The target is a spore coat protein from Bacillales: MPVFPDEIDLLSLFECEPKLLDTSSKDYPFYYNEATYQFSNGEEDFFVMLSPSYGEVKIQVTKRSSNRLISLLDLKRVDKFEIIADKKDHSSILVTVVNEDSLQMIEIDFKPYFKQIFKEHLTR

The starting binder is a nanobody, numbered sequentially along its chain: EVQLVESGGGLVQPGRSLTLSCAASGFTNGISAGGWYRQAPGKQRELVAAITNTLTLYADSVKGRFTISRDNAKNSIYLQMNSLRPEDTALYYCAARIEGDPTVYWGQGTQVTVSS

The predicted pose of the binder on its target:
Amino acid sequence: MPVFPDEIDLLSLFECEPKLLDTSSKDYPFYYNEATYQFSNGEEDFFVMLSPSYGEVKIQVTKRSSNRLISLLDLKRVDKFEIIADKKDHSSILVTVVNEDSLQMIEIDFKPYFKQIFKEHLTR
Amino acid sequence: EVQLVESGGGLVQPGRSLTLSCAASGFTNGISAGGWYRQAPGKQRELVAAITNTLTLYADSVKGRFTISRDNAKNSIYLQMNSLRPEDTALYYCAARIEGDPTVYWGQGTQVTVSS
């Protein structure tokens, strides 16, 4: 079962209101919904789509001045999405994908500038 | 030790109002985000309202009826609940994040029961 932050955590981190796919029921849990966040750090624009129950994460980063694509991360089987920094001038996450033979860890900074570190560890 | 203590729950008739309060203590930084969650029997916990330094957010089912607010001097988060309905019956939890702390802290919950 994928581990994702609560809605209040993501509201604090991204400082923007999510766009939810399913708004038809007052008791539809965030964990089973799809949430889209759009925000900027002044240099890059971020599009973040999360489906916690499916372990799906999409993060698109574009250069704000030109709309040039910098990065597209589209993961379908995320095991863990963690907030590792949530400060005024430093926001970052760690995304973990666990496979039978490997562990993949993706660290992403959103502020002050976009940075991504991808590491793969073989467990066999 | 960080503590969140809820109060203000109770049994009320439909159409009435309640104010929930959450007093936070045990830290020196400010609250960066606060919220109220609720859980009815047999259902998943859901966010009712949240407040950050820049915005407020409400579940669609409570928009126009509930208002979240905070008093930074008292480290307190409030939920004004107006026009209560039987489907608002739940255990209500306060949640908060503190600046510089990645942990979400939770209160013990306060019961709200709306019935005629």
């Amino acid at each position: 079962m994928p581990v994702f932050p609560d809605e209040i955590d993501l509201l604090s981190l991204f400082e923007c209101e999510p766009k939810l796919l399913d708004t038809s029921s007052k008791d539809y849990p965030f964990y089973y919904n799809e949430a889209t966040y759009q925000f900027s750090n002044g240099e890059e624009d971020f599009f973040v789509m999360l489906s916690p129950s499916y372990g799906e994460v999409k993060i698109q980063v574009t250069k704000r001045s030109s709309n040039r694509l910098i990065s597209l991360l589209d993961l379908k089987r995320v095991d863990k999405f963690e907030i590792i920094a949530d400060k005024k001038d430093h926001s970052s996450i760690l995304v973990t994908v666990v496979n039978e033979d490997s562990l993949q860890m993706i660290e992403i900074d959103f502020k002050p500038y976009f940075k991504q570190i991808f590491k793969e560890h073989l467990t066999r | 030790e960080v503590q969140l203590v809820e109060s203000g729950g109770g049994l009320v008739q439909p159409g009435r109002s309640l104010t929930l309060s959450c007093a936070a203590s045990g830290f020196t930084n400010g609250i960066s985000a606060g919220g109220w969650y609720r859980q009815a029997p047999g259902k998943q916990r859901e966010l009712v309202a949240a407040i950050t330094n820049t915005l407020t957010l409400y579940a669609d089912s409570v928009k126009g009826r509930f208002t979240i607010s905070r008093d930074n001097a008292k480290n307190s988060i409030y939920l004004q609940m107006n026009s209560l309905r039987p489907e608002d019956t739940a255990l209500y939890y306060c949640a908060a994040r503190i600046e510089g702390d990645p942990t979400v802290y939770w209160g013990q919950g306060t019961q709200v029961t709306v019935s005629s």

Every structure and every statement about binding below comes from computation, not from measurement.

Consider the substitution R97N. In the starting binder, our first working design, R97 of CDR3 lies against target D9 and forms salt bridges with D9 and D86. The change is predicted to hurt binding. The mutant has no reliably modelled position on the target, probably because a short, neutral asparagine cannot replace the arginine's pairing with these carboxylates. R97 stays.

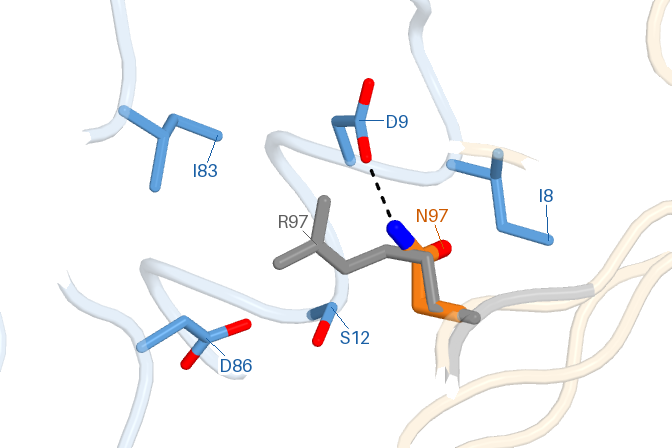
R97N near target D9 and D86, with the old side chain in gray, the new one in orange and target residues in blue. These views use one predicted model apiece and draw its polar contacts as dashes; some don't hold up in repeat predictions, and the text doesn't count them.

The next mutant combines L55K in CDR2 with R97Y, replacing a leucine that rests on target L11 and C16 as well as the salt-bridging arginine. With this pair, predicted affinity falls. The binding geometry becomes uncertain, and although the loss of R97 may be explanation enough, the effect of the lysine cannot be separated from it.

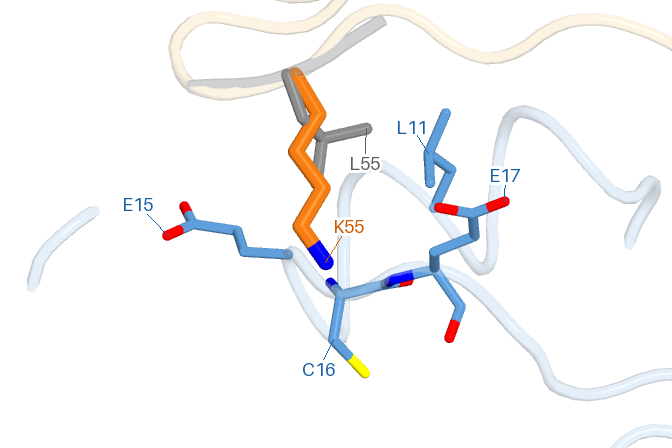
L55K superimposed on the earlier design's pose, beside target L11, E15, C16 and E17.

G34D and L57W are made together. G34 in CDR1 only grazes target I8, while L57 in CDR2 lies on target L11 and E17. Against the working design, modelled binding is about equivalent. D34 and W57 keep the contacts of their predecessors. Elsewhere, binder K63 gains a salt bridge to target E17 and binder L55 loses target L11, changes that may offset each other. Neither substitution is kept.

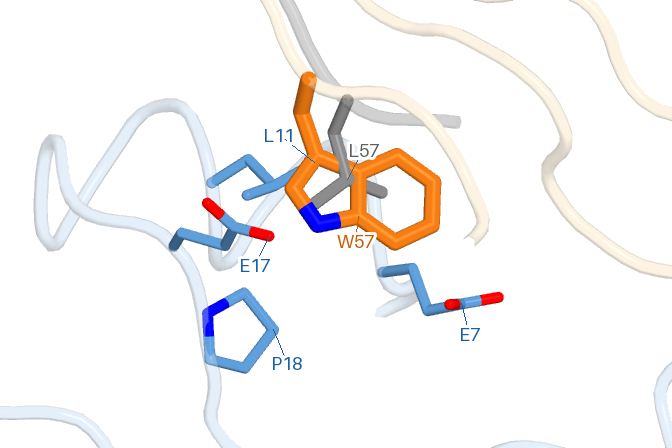
L57W with target E7, L11, E17 and P18.

R97F puts an aromatic ring in place of the charged group that pairs with target D9 and D86. The predicted effect on binding is negative, and no dependable complex emerges. Phenylalanine is large but uncharged, which suggests that bulk alone does not satisfy this acidic site.

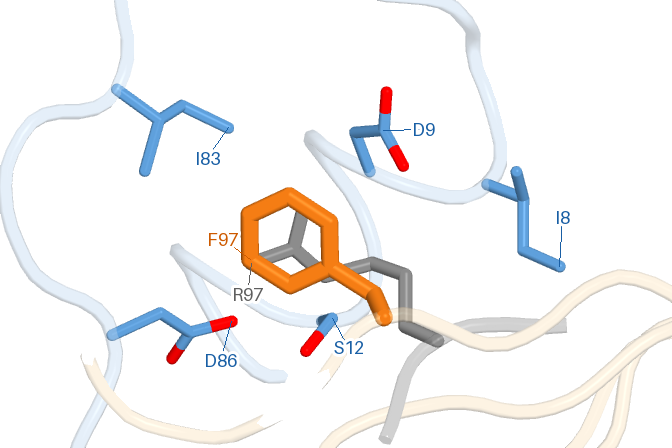
R97F among target I8, D9, S12 and D86.

L55A trims the binder's contact with target L11 and C16, and the accompanying R97Q places an amide where the arginine meets D9 and D86. Next to the working design, this mutant is predicted to bind worse. Its contacts cannot be assigned with confidence. Glutamine can donate hydrogen bonds but cannot form salt bridges, so lost charge is again a plausible cause, though the alanine may contribute.

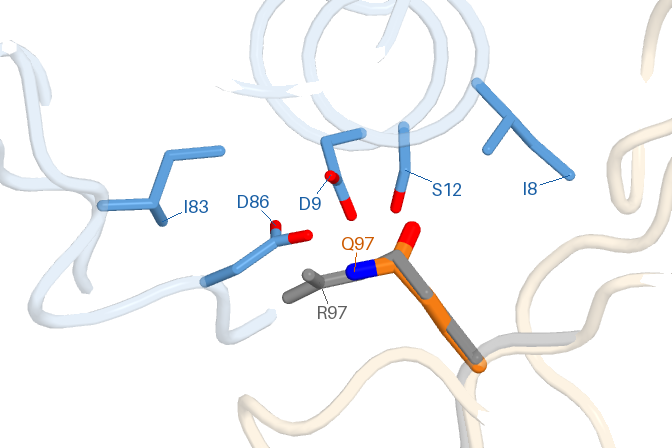
R97Q superimposed on the earlier design's pose, near target D9 and D86.

V104L lengthens a CDR3 side chain that only brushes target D9. Computed affinity is greatly improved over the working design. L104 packs against target D6, while binder L47 gains contact with target I8 and binder T52 with target S12. The leucine's extra reach probably helps the binder sit more closely along this helical stretch. V104L is carried forward.

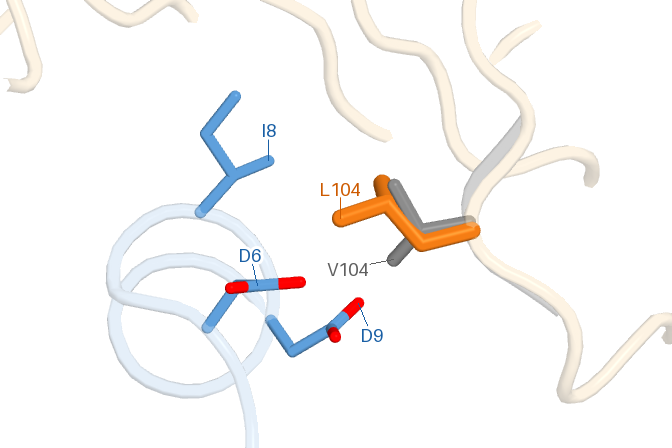
V104L with target D6, I8 and D9.

Now take S32K in CDR1, where the serine makes marginal contact with target S12. The substitution is predicted to help binding. K32 hydrogen-bonds to the backbone and side chain of S12, forms salt bridges with target E15 and D86, and lies against D86, although binder T52 loses its contact with S12. A long, flexible side chain ending in a positive charge seems well matched to this cluster of oxygen atoms. S32K joins V104L in the working design.

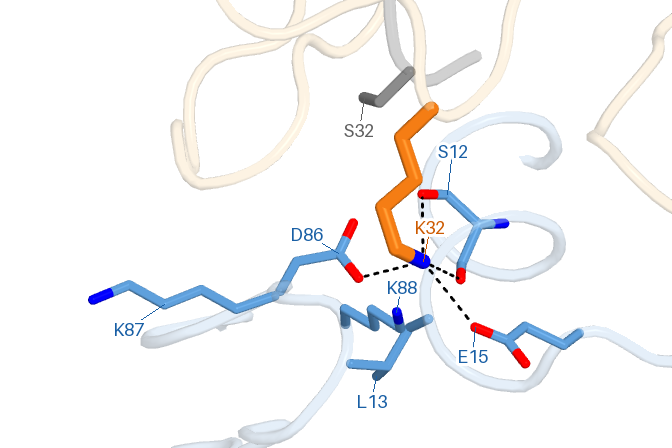
S32K with target S12, E15, D86 and their neighbors.

E99D shortens a CDR3 residue that hydrogen-bonds to the backbone of target K88. With this substitution, predicted affinity stays about where it was. D99 loses the bond and only skims target D86, K87 and K88, so that bond probably contributes little. The working design keeps E99.

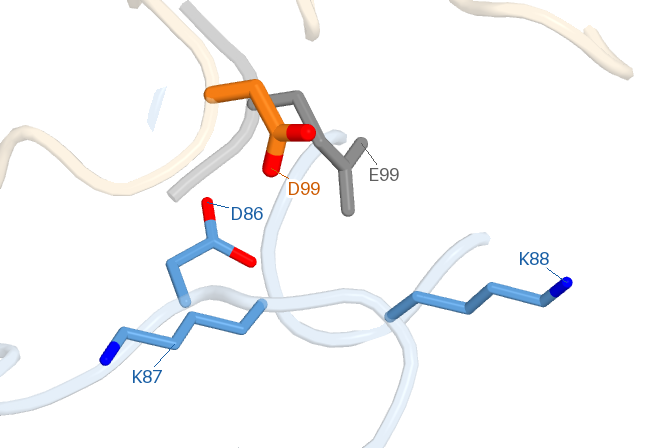
E99D beside target D86, K87 and K88.

G100Y adds a large ring in CDR3, where the glycine scarcely reaches target D86 and K87. Compared with the working design, modelled binding is weaker. Y100 does settle against K87, so the contacts do not explain the loss. The loop may depend on backbone conformations that glycine adopts more easily than other residues.

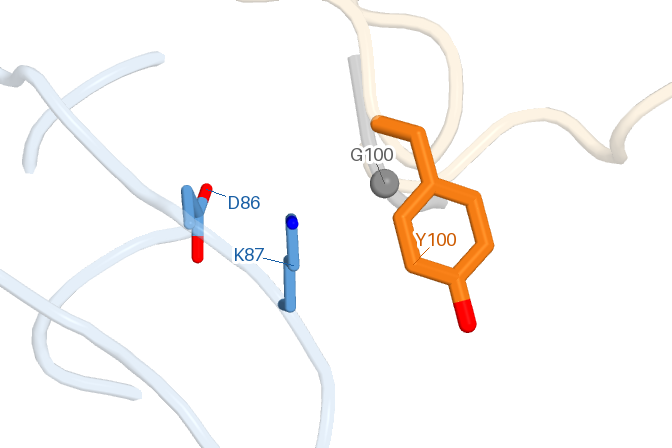
G100Y beside target D86 and K87.

K32T and E99W together replace the lysine that engages target S12, E15 and D86 and the glutamate bonded to the backbone of target K88. The computed outlook for binding is strongly negative. T32 makes no consistent contact, and W99 leans on target K87 instead of bonding to K88. Loss of the lysine's polar network is a likely cause, but this mutant does not isolate it.

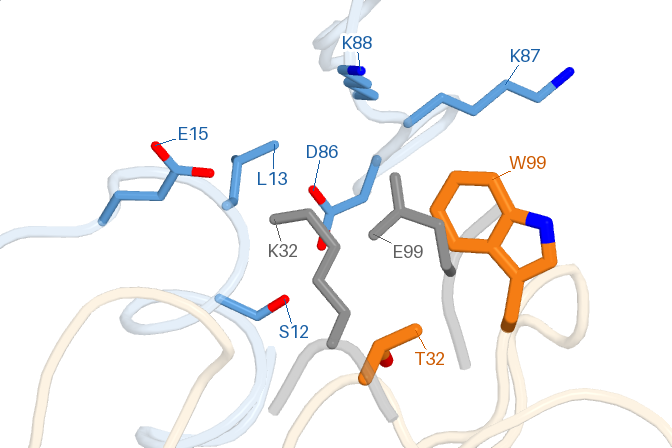
K32T and E99W with target S12, E15, D86, K87 and K88.

T52I exchanges a CDR2 threonine resting on target L11 for a larger, nonpolar residue. The mutant is expected to bind less well than the working design. I52 touches target L11, S12 and E15, and binder L57 gains target P18, but binder K32 loses its hydrogen bond to the S12 side chain. The added bulk may disturb the lysine's site, costing more than the new packing returns.

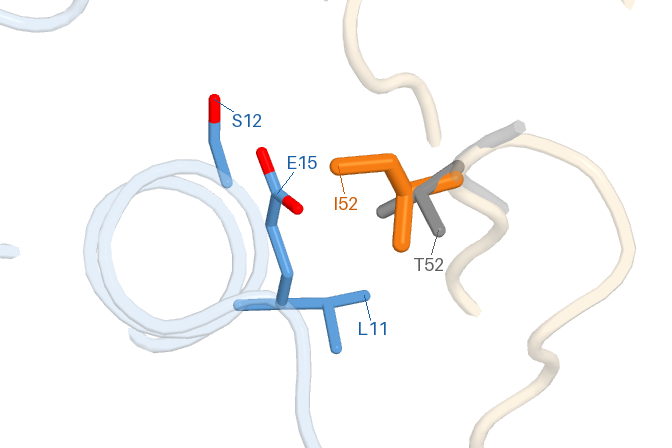
T52I with target L11, S12 and E15.

L55I moves the branch point of a side chain that, in the current working design, lies against target E15 and C16. Predicted affinity is essentially retained. I55 keeps those contacts and adds target L11, suggesting that an aliphatic residue of the same size serves about equally well. L55 remains.

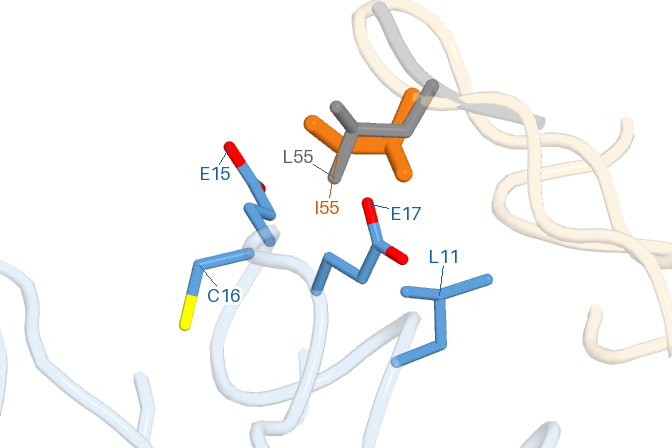
L55I with target L11, E15, C16 and E17.

Turn to A33V in CDR1, where the alanine's small side chain sits against target S12. This substitution is predicted to hurt binding badly. V33 reaches target I8 as well as S12, and binder A50 also meets I8. However, binder L47 loses I8, and K32 loses its hydrogen bond to the S12 side chain. There appears to be too little room for valine without displacing useful interactions nearby.

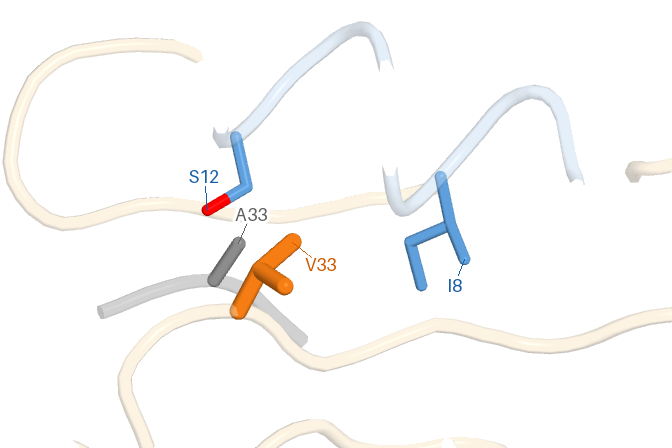
A33V beside target I8 and S12.

K32W is paired with T52V, altering both the lysine held by target S12, E15 and D86 and the threonine on target L11. With these substitutions, computed affinity falls sharply. W32 hydrogen-bonds to S12 and touches target K88, but the salt bridges and the bond to the S12 backbone are gone. V52 contacts L11 and S12, binder L57 gains target P18, and binder L47 loses target I8. The new packing probably cannot make up for the missing charge, though either substitution may share in the loss.

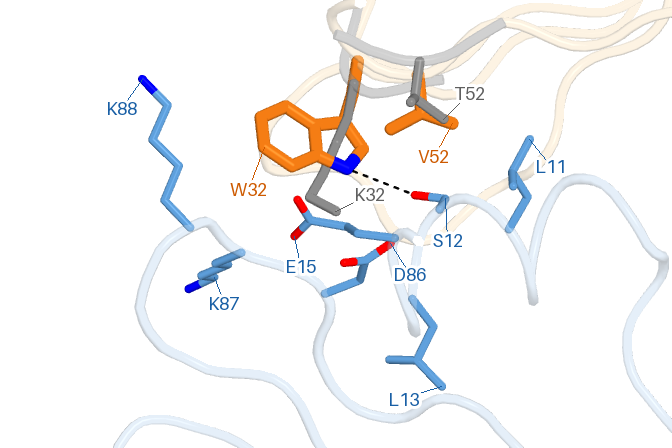
K32W and T52V with target L11, S12, E15, D86 and K88.

K32N changes the lysine alone, setting a short amide in place of its links to target S12, E15 and D86. Relative to the working design, predicted binding is weaker. N32 makes only a hydrogen bond to the backbone of D86. Taken with serine, threonine and tryptophan, this result suggests that position 32 benefits from reach and positive charge together.

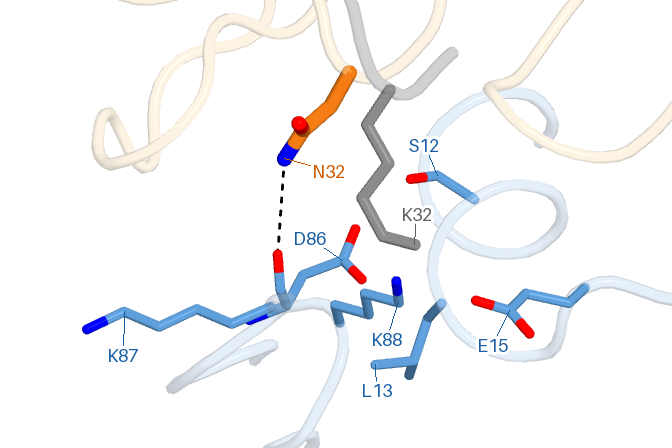
K32N with target S12, E15, D86 and their neighbors.

G100F returns to the glycine at the fringe of target D86 and K87. The modelled effect on binding is unfavorable. F100 finds no lasting partner on the target. Since tyrosine makes a contact here and phenylalanine does not, yet both fare worse, the cost may lie in giving up glycine or in fitting a ring into the loop.

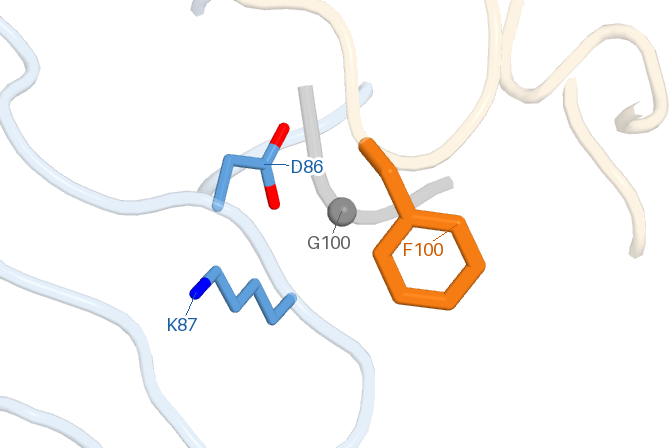
G100F beside target D86 and K87.

L55Y introduces an aromatic side chain where the leucine meets target E15 and C16. Beside the working design, this mutant is predicted to bind worse. Y55 keeps C16 but trades E15 for target L11 and E17. The contacts give no clear reason for the decline, though the tolerance of isoleucine suggests that a compact aliphatic group fits better than a long, rigid ring.

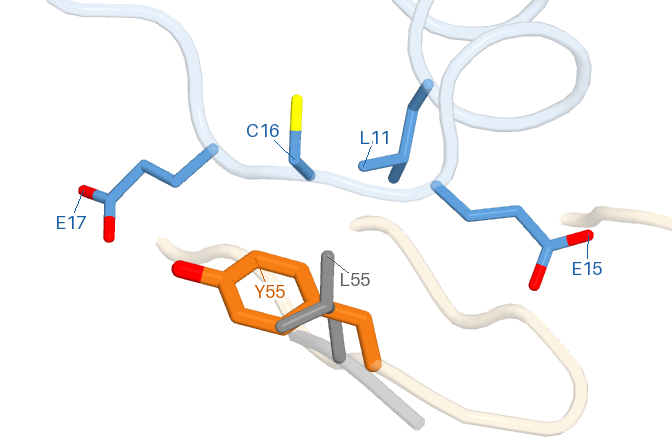
L55Y with target L11, E15, C16 and E17.

A95S and P102L both fall in CDR3. A95 is in only glancing contact with target I8, as is P102 with target I83 and I84. Predicted affinity is improved over the working design. S95 remains at the margin of I8, whereas L102 packs against I84 and A85 in a target strand. This hydrophobic contact is a plausible source of the gain, but neither substitution is tested alone. Both are carried forward.

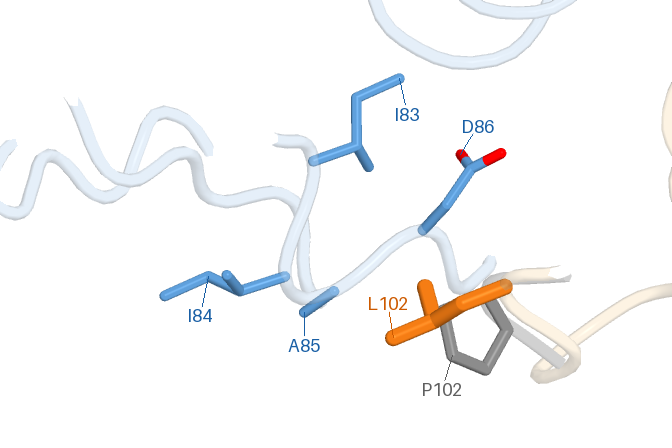
P102L with target I83, I84, A85 and D86.

G34F and R97Y place rings at the glycine bordering target I8 and at the arginine paired with target D9 and D86. The predicted outlook is much poorer than for the working design, and the mutant cannot be placed reliably on the target. This agrees with every other replacement of R97. F34 may also crowd the interface, although its own effect is unknown.

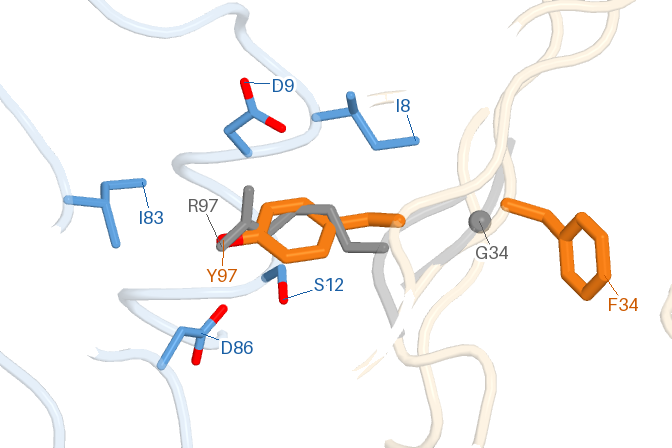
R97Y and G34F near target I8, D9, S12 and D86.

The best design overall carries S32K, A95S, P102L and V104L. Its interface is modelled with confidence, and it is predicted to bind far better than the starting nanobody.

Its sequence is: EVQLVESGGGLVQPGRSLTLSCAASGFTNGIKAGGWYRQAPGKQRELVAAITNTLTLYADSVKGRFTISRDNAKNSIYLQMNSLRPEDTALYYCSARIEGDLTLYWGQGTQVTVSS

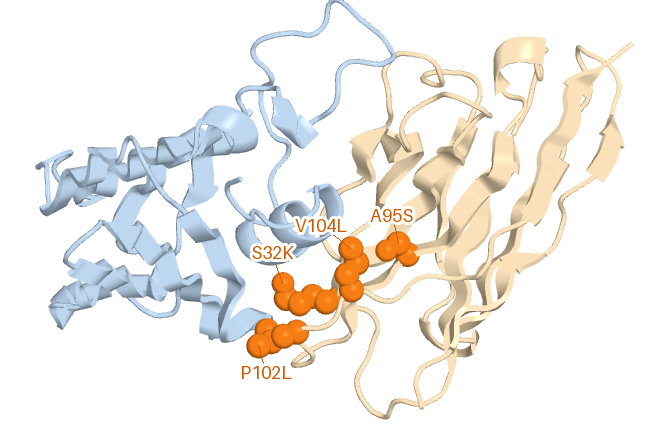
The whole final complex, with the target in pale blue, the binder in pale orange and the side chains that differ from the start as orange spheres.

The predictions favor a binder that meets this target's acidic residues with long, positively charged side chains. R97 pairs with target D9 and D86, while K32 pairs with E15 and D86 and hydrogen-bonds to S12. Every mutant that gives up either residue is predicted to bind more weakly.

Around these charges, the predictions favor medium-sized aliphatic residues: L104 against target D6, I8 and D9, leucine or isoleucine at binder position 55 against target L11 and C16, and L102, tested only alongside S95, against target I84 and A85. The framework also takes part, although it is never varied here. Binder Y37 and L47 cover target I8, and binder K43 forms a salt bridge with target D27. Binder position 99 accepts either glutamate or aspartate.

The predictions disfavor added bulk next to the lysine's site, where alanine is preferred to valine at binder position 33 and threonine to isoleucine at 52, and they disfavor the aromatic rings tried at 55 and 100. Several of these substitutions add contacts while lowering predicted affinity, so new packing appears useful only where it spares the existing polar network and suits the loop that carries it.